# Mutating a minibinder against tRNA-specific adenosine deaminase

A tryptophan on a loop is the most distinctive residue of this site on tRNA-specific adenosine deaminase, the enzyme that converts adenosine to inosine in tRNA anticodons.

Target sequence: MDHNRWMREAIIEAEKAQLKKEVPIGAVIVHNGEVIGRGHNLRETSLDPTSHAEMMAIREASERLEAWRLLECSLYVTLEPCPMCAGAIVQSRIPQVIYGTADPKAGCAGTLMNLLQEERFNHQVEVISGVLEEECSSLLTNFFRGLRHEKKRLSE

Starting binder, 65 residues: DDEPTPEERRRIRRIYRRFGMVDAMGYEFYLMMKRIKERGELTSPAAREIWRQAQAFVRRLEAAQ

Modelled complex:
């Protein structure tokens, strides 16, 4: 239960997105004390979940385990999952999700709804929030502040 | 019933082959939301927005075929 250690791995992935000038969201999947999947944002379009950090991590972990079901895995993600990512997490049968900061616009692990605990679904996911929350939030805040400064500089 | 029909299972397999496992999982989520919608249980603004996003996802898959 060293959630800080694994969230730091997700933050490293978020920093890779930042270096590519993408929104700094990162995710890792841990199985038996080992990171088996990593992902970070690869696209700027806000509503395309196929490029989200969680989805990249799930794809890699599934390939490593040669399985559609990611049993006994924990997903660490710096930003609360959006609806489509939350749905995919449920379908992958991941038993535990840990996230850093809430997403007030799209978060579906407790903010807008909790799809990870939706009783009508065939699987429910344990949710832990707020792990390294300020660090995860600062990545996003600093990224968008930087975009505003760059936009202002170029328009001058 | 919440289980995919044989037709839906064939569609999931086609999406998996064409687009990969992650998109297939997204389609499975769409089917779960569709069942909730068919039961008339999308009663909050958040639930309606989530349904809209699931529909938009499927439209993107259809356009890519």
């Amino acid at each position: 239960m060293d959630h800080n250690r694994w969230m730091r791995e997700a933050i490293i992935e978020a920093e890779k997105a930042q270096l590519k000038k993408e929104v700094p969201i990162g995710a890792v999947i841990v199985h038996n004390g080992e990171v088996i999947g990593r992902g970070h944002n690869l696209r700027e379009t806000s509503l395309d979940p196929t490029s989200h950090a969680e989805m990249m991590a799930i794809r890699e972990a599934s390939e490593r385990l040669e399985a559609w079901r990611l049993l006994e895995c924990s997903l660490y993600v710096t930003l609360e999952p959006c609806p489509m990512c939350a749905g995919a997490i449920v379908q992958s049968r991941i038993p535990q999700v840990i996230y850093g900061t809430a997403d007030p616009k799209a978060g579906c692990a407790g903010t807008l709804m909790n799809l990870l605990q939706e009783e009508r679904f065939n699987h429910q996911v344990e949710v832990i929030s707020g792990v390294l929350e300020e660090e995860c939030s600062s990545l996003l805040t600093n990224f968008f502040r930087g975009l505003r400064h760059e936009k202002k500089r170029l328009s001058e | 019933d919440d289980e995919p029909t044989p037709e839906e299972r064939r569609r999931i397999r086609r999406i998996y082959r064409r687009f990969g496992m992650v998109d297939a999982m997204g389609y499975e989520f769409y089917l779960m939301m569709k069942r909730i919608k068919e039961r008339g249980e999308l009663t909050s603004p958040a639930a309606r927005e989530i349904w809209r996003q699931a529909q938009a996802f499927v439209r993107r898959l259809e356009a890519a075929q």

All structures and outcomes here are computed predictions, and none has been checked by experiment. The starting design has no reliably modelled position on the target. Mutations are always in the binder, and their contact partners belong to the target.

## Phe29 to Tyr, Ala54 to Ile

Phe29 lies in helix 2 and Ala54 in helix 3, neither with assignable contacts. Given tyrosine and isoleucine here, the mutant is expected to fall short of the starting design in binding. It too lacks a dependable pose, so contacts cannot explain the loss.

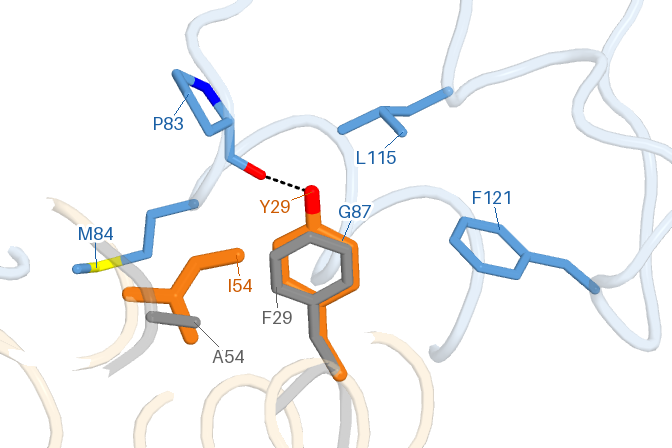
Phe29 to Tyr and Ala54 to Ile near target Pro83, Met84 and Leu115, with old side chains gray, new ones orange and target residues blue. Only one of the repeated predictions is pictured each time, with dashes for its possible hydrogen bonds; the discussion ignores those that don't recur across predictions.

## Phe29 to Asn, Arg39 to Ser

Two large helix 2 residues, their partners unknown, become small and polar. Where these mutations are made, predicted affinity slips below that of the start. Placement remains uncertain, and neither change can be singled out.

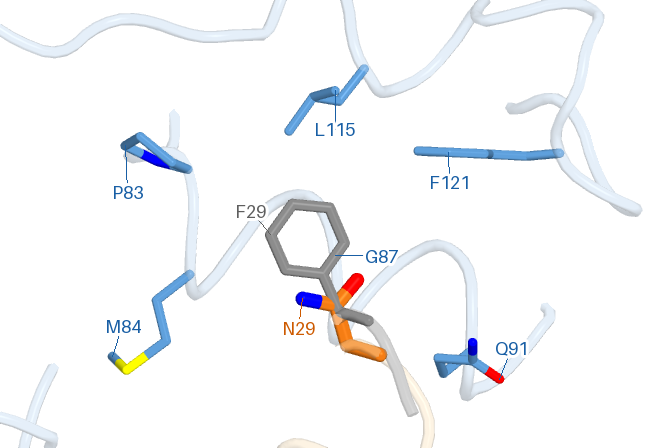
Phe29 to Asn near target Pro83, Met84, Gly87 and Leu115.

## Arg39 to Trp

Arg39, without defined contacts, now changes alone. Tryptophan leaves the binder's modelled hold tighter than at the start, and this becomes the best design so far.

A credible pose appears, with Trp39 against target Arg120 and Phe121. The indole probably offers both a broad surface, whereas arginine would bring like charges together.

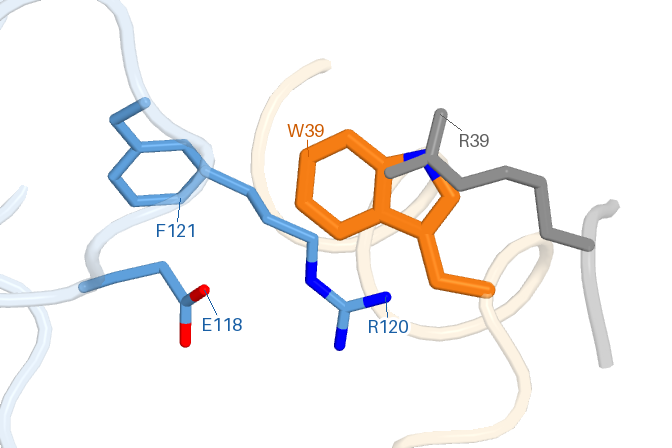
Arg39 to Trp beside target Glu118, Arg120 and Phe121.

## Asp23 to Ser, Phe29 to Gly, Trp39 to Tyr

Along helix 2, Asp23 touches target Leu47, Phe29 rests on Pro83, Met84 and Leu115, and Trp39 meets Arg120 and Phe121. If tested, this mutant should come out far behind the best design so far. The pose becomes unreliable. Glycine removes an interface ring and tends to destabilize helices, a plausible part of the loss.

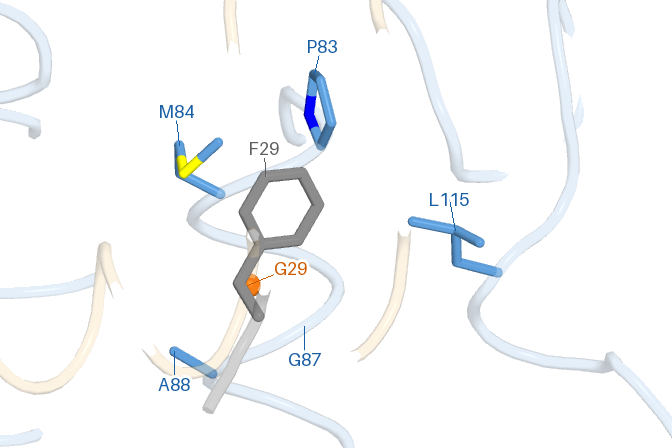
Phe29 to Gly near target Pro83, Met84 and Leu115.

## Gly26 to Asn, Trp39 to Tyr, Arg60 to Asp

Gly26 in helix 2 grazes target Met84, Trp39 covers Arg120 and Phe121, and Arg60 in helix 3 hydrogen-bonds to the Leu47 backbone. The computed consequence of these mutations is that binding worsens greatly. No clear placement survives, perhaps because the ring at 39 shrinks and aspartate cannot replace arginine as a hydrogen-bond donor.

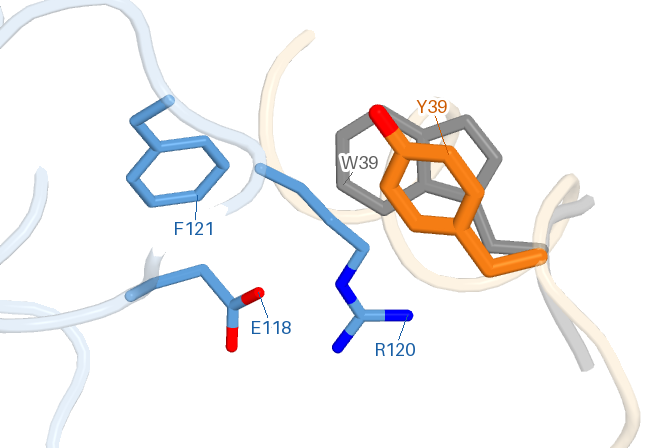
Trp39 to Tyr beside target Glu118, Arg120 and Phe121.

## Asp23 to Ser, Ala46 to Val

Asp23 lies against target Leu47, and Ala46 in helix 3 against Leu112. The mutant is predicted to lose much of the affinity of the best design so far. Its position is uncertain even with Trp39 present. Branched valine may crowd Leu112, though the serine could also be responsible.

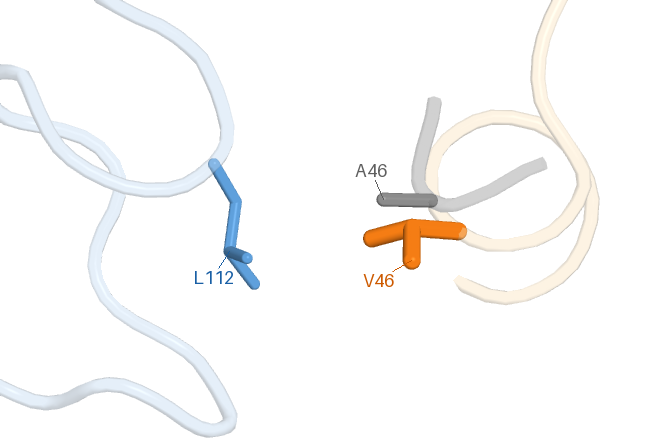
Ala46 to Val beside target Leu112.

## Trp39 to Ala

This mutation removes only the ring lying on target Arg120 and Phe121. Given alanine, the mutant is expected to bind far more weakly than the best design so far. The defined pose disappears, suggesting that the indole is an anchor that a methyl group cannot replace.

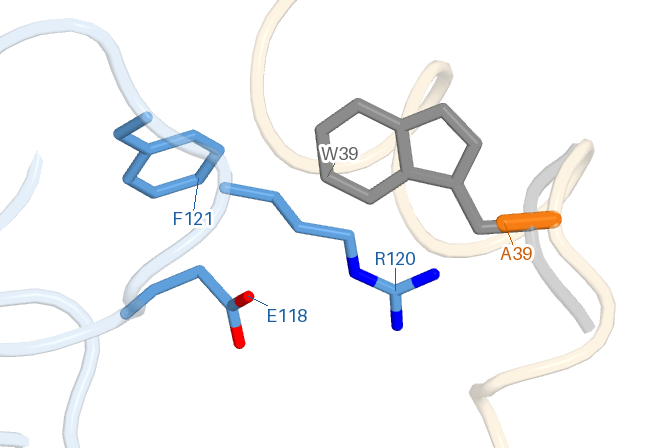
Trp39 to Ala, laid onto the earlier design's pose, near target Glu118, Arg120 and Phe121.

## Glu28 to Tyr, Ile50 to Thr

Glu28 in helix 2 touches target Gln91, while Ile50 in helix 3 sits on Pro83 and Met113. Where both are mutated, predicted affinity drops far below that of the best design so far. The binder cannot be placed reliably. Smaller, polar threonine probably suits that nonpolar patch poorly, and tyrosine's bulk may add to the cost.

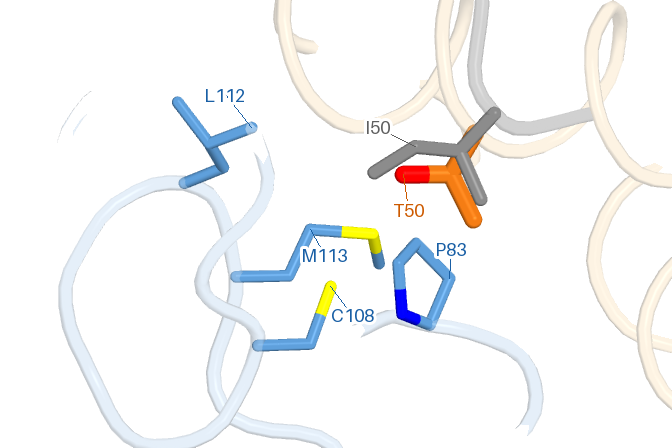
Ile50 to Thr, laid onto the earlier design's pose, near target Pro83, Leu112 and Met113.

## Asp2 to Asn, Trp39 to Arg, Ala47 to Leu

Asp2, in the N-terminal loop, touches target Phe121 and hydrogen-bonds to the backbone and side chain of Asn122. Trp39 meets Arg120 and Phe121, and Ala47 in helix 3 meets Met113. These mutations leave the modelled hold looser than in the best design so far. No trustworthy pose remains, as when the starting design carries arginine at 39.

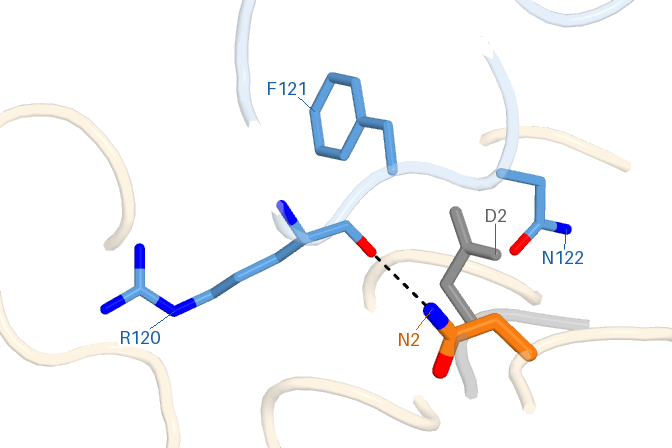
Asp2 to Asn near target Arg120, Phe121 and Asn122.

## Asp2 to Asn, Met32 to Val, Ala47 to Phe

Asp2 bonds to target Asn122, Ala47 touches Met113, and Met32 in helix 2 spans Gly87, Val90, Gln91 and Phe121. If tested, this mutant should trail the best design so far by a wide margin. Its placement is unresolved. Valine may be too short for its patch, or phenylalanine too large for the space beside Met113.

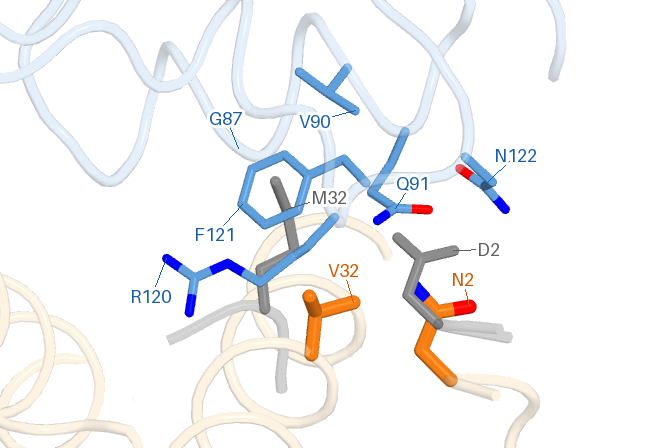
Met32 to Val and Asp2 to Asn near target Val90, Gln91, Phe121 and Asn122.

## Gly26 to Leu, Glu41 to Lys

Gly26 scarcely reaches target Met84, and Glu41, in the loop after helix 2, forms a salt bridge with Arg120. The predicted consequence of this pair is that binding improves, so both mutations join Trp39 in the best design so far.

Leu26 rests on target Thr50 and Met84, and Lys41 pairs with Glu118. Binder Ile36 also gains Glu118, while Phe57 loses Met84. Leucine probably fills empty space and steadies the helix, though the new salt bridge may contribute too.

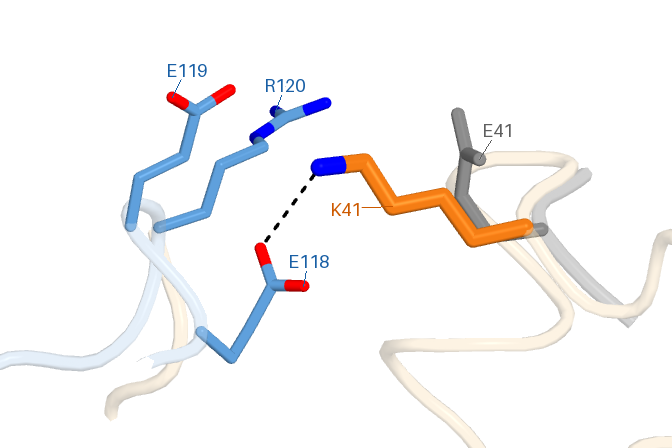
Glu41 to Lys near target Glu118, Glu119 and Arg120.

## Phe29 to Gln, Lys41 to His

Phe29 covers target Pro83, Met84 and Leu115, and Lys41 pairs with Glu118. The mutant is predicted to lose affinity heavily against the best design so far. It has no settled pose. Glutamine likely matches the nonpolar patch poorly, and mostly neutral histidine is a weak substitute in a salt bridge.

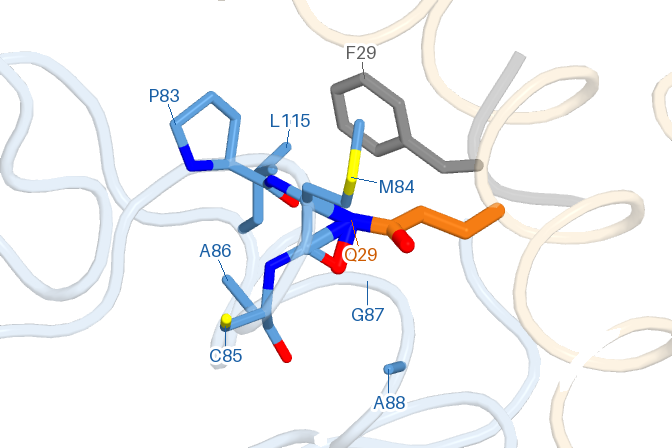
Phe29 to Gln near target Pro83, Met84, Gly87 and Leu115.

## Asp2 to Asn, Met21 to Leu, Lys34 to Arg

Asp2 bonds to target Asn122. In helix 2, Met21 touches Arg59 and Trp68, while Lys34 has no lasting partner. Given these mutations, binding is expected to fall far short of the best design so far.

Asn2 switches to the target's Arg120 backbone, and Leu21 keeps only Trp68. Binder Met25 trades Met55 and Ala88 for Gln91, and Phe29 loses Pro83, although Val22 and Leu26 gain contacts. Helix 2 may sit less well, but the responsible mutation is unclear.

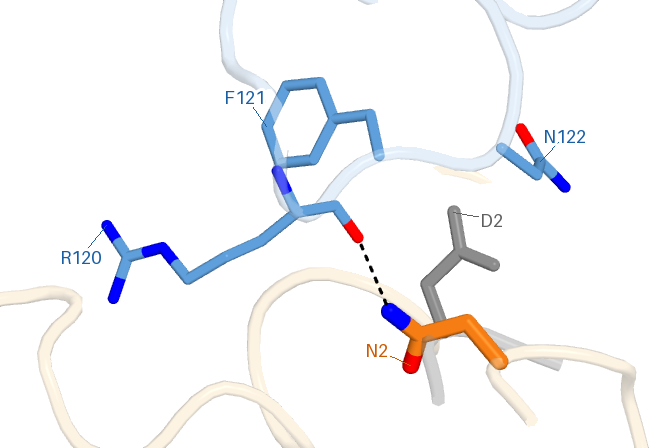
Asp2 to Asn beside target Arg120, Phe121 and Asn122.

## Glu28 to Ser, Arg60 to Glu

Glu28 touches target Gln91, and Arg60 now makes no persistent contact. Where these mutations are made, computed affinity falls steeply from the best design so far. The pose is uncertain. Serine may not reach Gln91, and the charge reversal could disturb the binder itself.

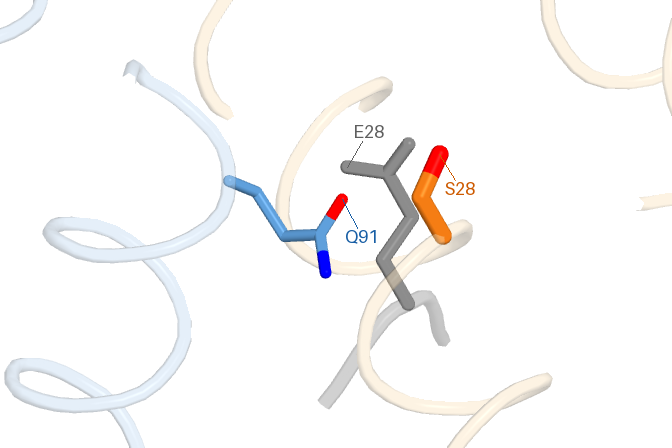
Glu28 to Ser beside target Gln91.

## Asp2 to Leu, Met25 to Val

Asp2 meets target Phe121 and Asn122, and Met25 in helix 2 lies among Met55, Ile58 and Ala88. The mutations leave the predicted hold much looser than in the best design so far.

Leu2 keeps Phe121 but loses the hydrogen bonds, and Val25 touches Trp68, Ala88 and Gln91. The binder shifts, gaining some contacts while Phe29 leaves Pro83 and Met32 leaves Gly87. Short, branched valine may seat the helix poorly.

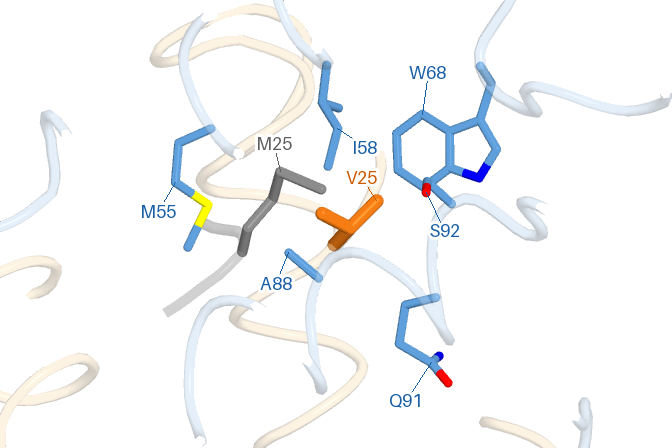
Met25 to Val among target Met55, Ile58, Trp68, Ala88 and Gln91.

## Asp2 to Asn, Tyr16 to Arg, Met25 to Leu

Asp2 and Met25 start from those same contacts, and Tyr16 in helix 1 leans on target Trp68. If tested, this mutant should come out ahead of the best design so far, and all three mutations are carried forward.

Asn2 bonds to the target's Arg120 backbone, Arg16 stays on Trp68, and Leu25 touches Met55, Ala88 and Gln91. Binder Phe29 gains Gly87, while Met21 loses Arg59. Leucine, unlike valine, preserves the Met55 contact, and arginine may form a cation-pi interaction with Trp68. Either could help.

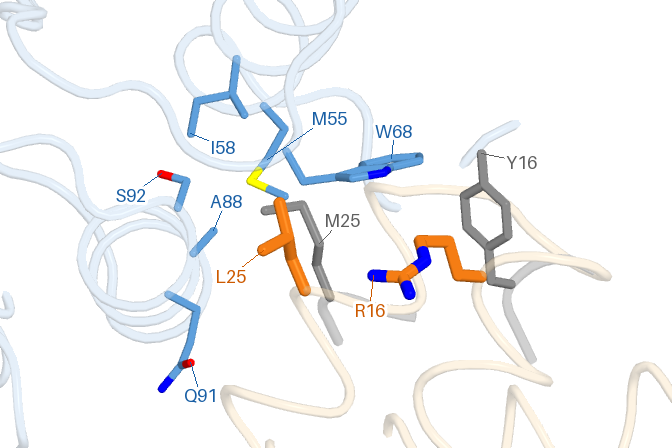
Met25 to Leu and Tyr16 to Arg near target Met55, Trp68, Ala88 and Gln91.

## Met32 to Leu, Val58 to Ala

Met32 spans target Gly87, Val90, Gln91 and Phe121, while Val58 in helix 3 has no regular partner. The modelled consequence is that binding improves, making this the best design so far.

Leu32 keeps the same partners, and Ala58 gains none. Binder Glu28 now hydrogen-bonds to Gln91, Lys41 settles against Glu118, and Asn2 moves its backbone bond from Arg120 to Asn122. Leucine may fill the same space with less flexibility, though an indirect effect of Ala58 is possible.

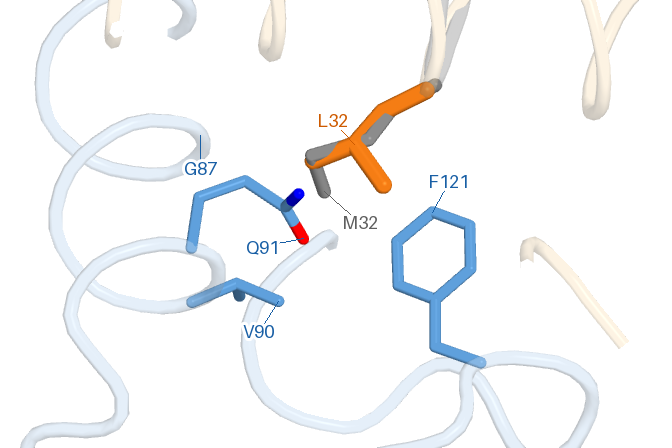
Met32 to Leu among target Gly87, Val90, Gln91 and Phe121.

## Lys34 to Arg

Lys34 makes no sustained contact with the target, and arginine preserves its charge. The mutant is predicted to lose a great deal of affinity relative to the best design so far. Arg34 finds no partner either, so contacts do not explain the result. This mutation may also have contributed to the earlier loss alongside Asn2 and Leu21.

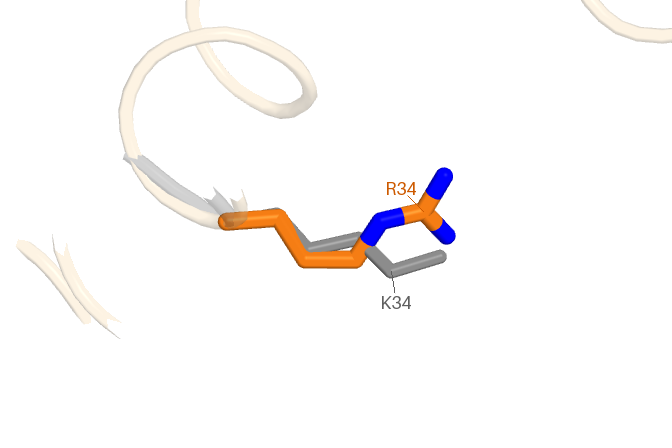
Lys34 to Arg, with no target residue near enough to draw.

## Ile50 to Ala

Ile50 rests on target Pro83 and Met113. Given alanine, the mutant is expected to fall far short of the best design so far in binding.

Ala50 reaches only Pro83, and the binder shifts. Asn2 trades target Phe121 and Asn122 for Arg120, Val22 loses Thr50, and Leu25 picks up Trp68 and Ser92. Isoleucine's nonpolar bulk probably keeps the binder aligned, which also fits the loss in the threonine mutant.

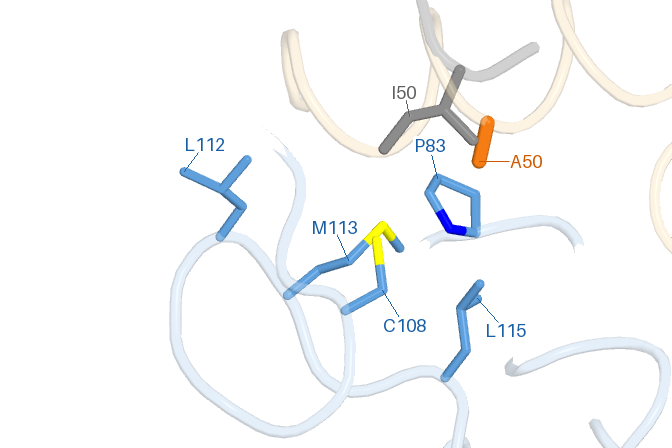
Ile50 to Ala near target Pro83, Leu112, Met113 and Leu115.

## The resulting design and what the target wants

The overall best is the design reached with Met32 to Leu and Val58 to Ala, which also carries Asn2, Arg16, Leu25, Leu26, Trp39 and Lys41. It is predicted to bind far better than the start, with a confidently modelled interface.

Final sequence: DNEPTPEERRRIRRIRRRFGMVDALLYEFYLLMKRIKEWGKLTSPAAREIWRQAQAFARRLEAAQ

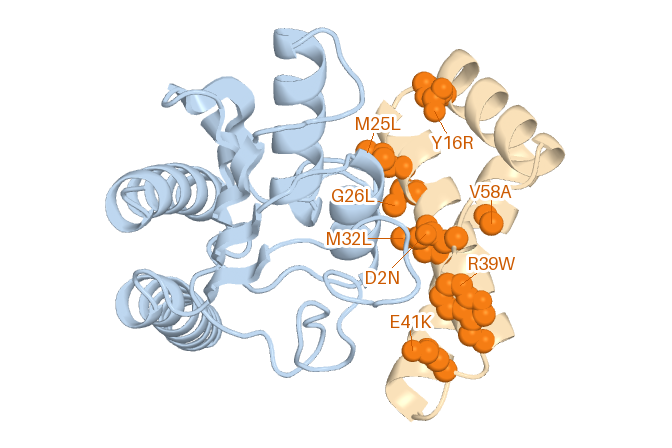
The whole final complex, with the target pale blue, the binder pale orange and side chains that differ from the start as orange spheres.

The predictions favor a nonpolar face on binder helix 2. Met21 meets target Trp68, Val22, Leu25 and Leu26 gather around Met55, Phe29 covers Pro83, Met84 and Leu115, and Leu32 reaches Val90 and Phe121. Single mutations give the clearest support to a large aromatic at 39, tryptophan against target Arg120 and Phe121, and to a bulky aliphatic at 50, isoleucine against Pro83 and Met113.

Around this core, the favored design pairs binder Arg16 with Trp68, Lys41 with Glu118, Glu28 with Gln91, and Asn2 and Glu3 with Asn122. None of these pairings is tested in isolation, nor are the leucines.

The predictions disfavor shrinking positions 39 or 50 and, for no evident reason, arginine at 34. With less certainty, because other mutations accompany them, they also argue against replacing Phe29 or Glu28, putting valine at 25 or 32, and enlarging Ala46 or Ala47 where helix 3 lies against target Leu112 and Met113.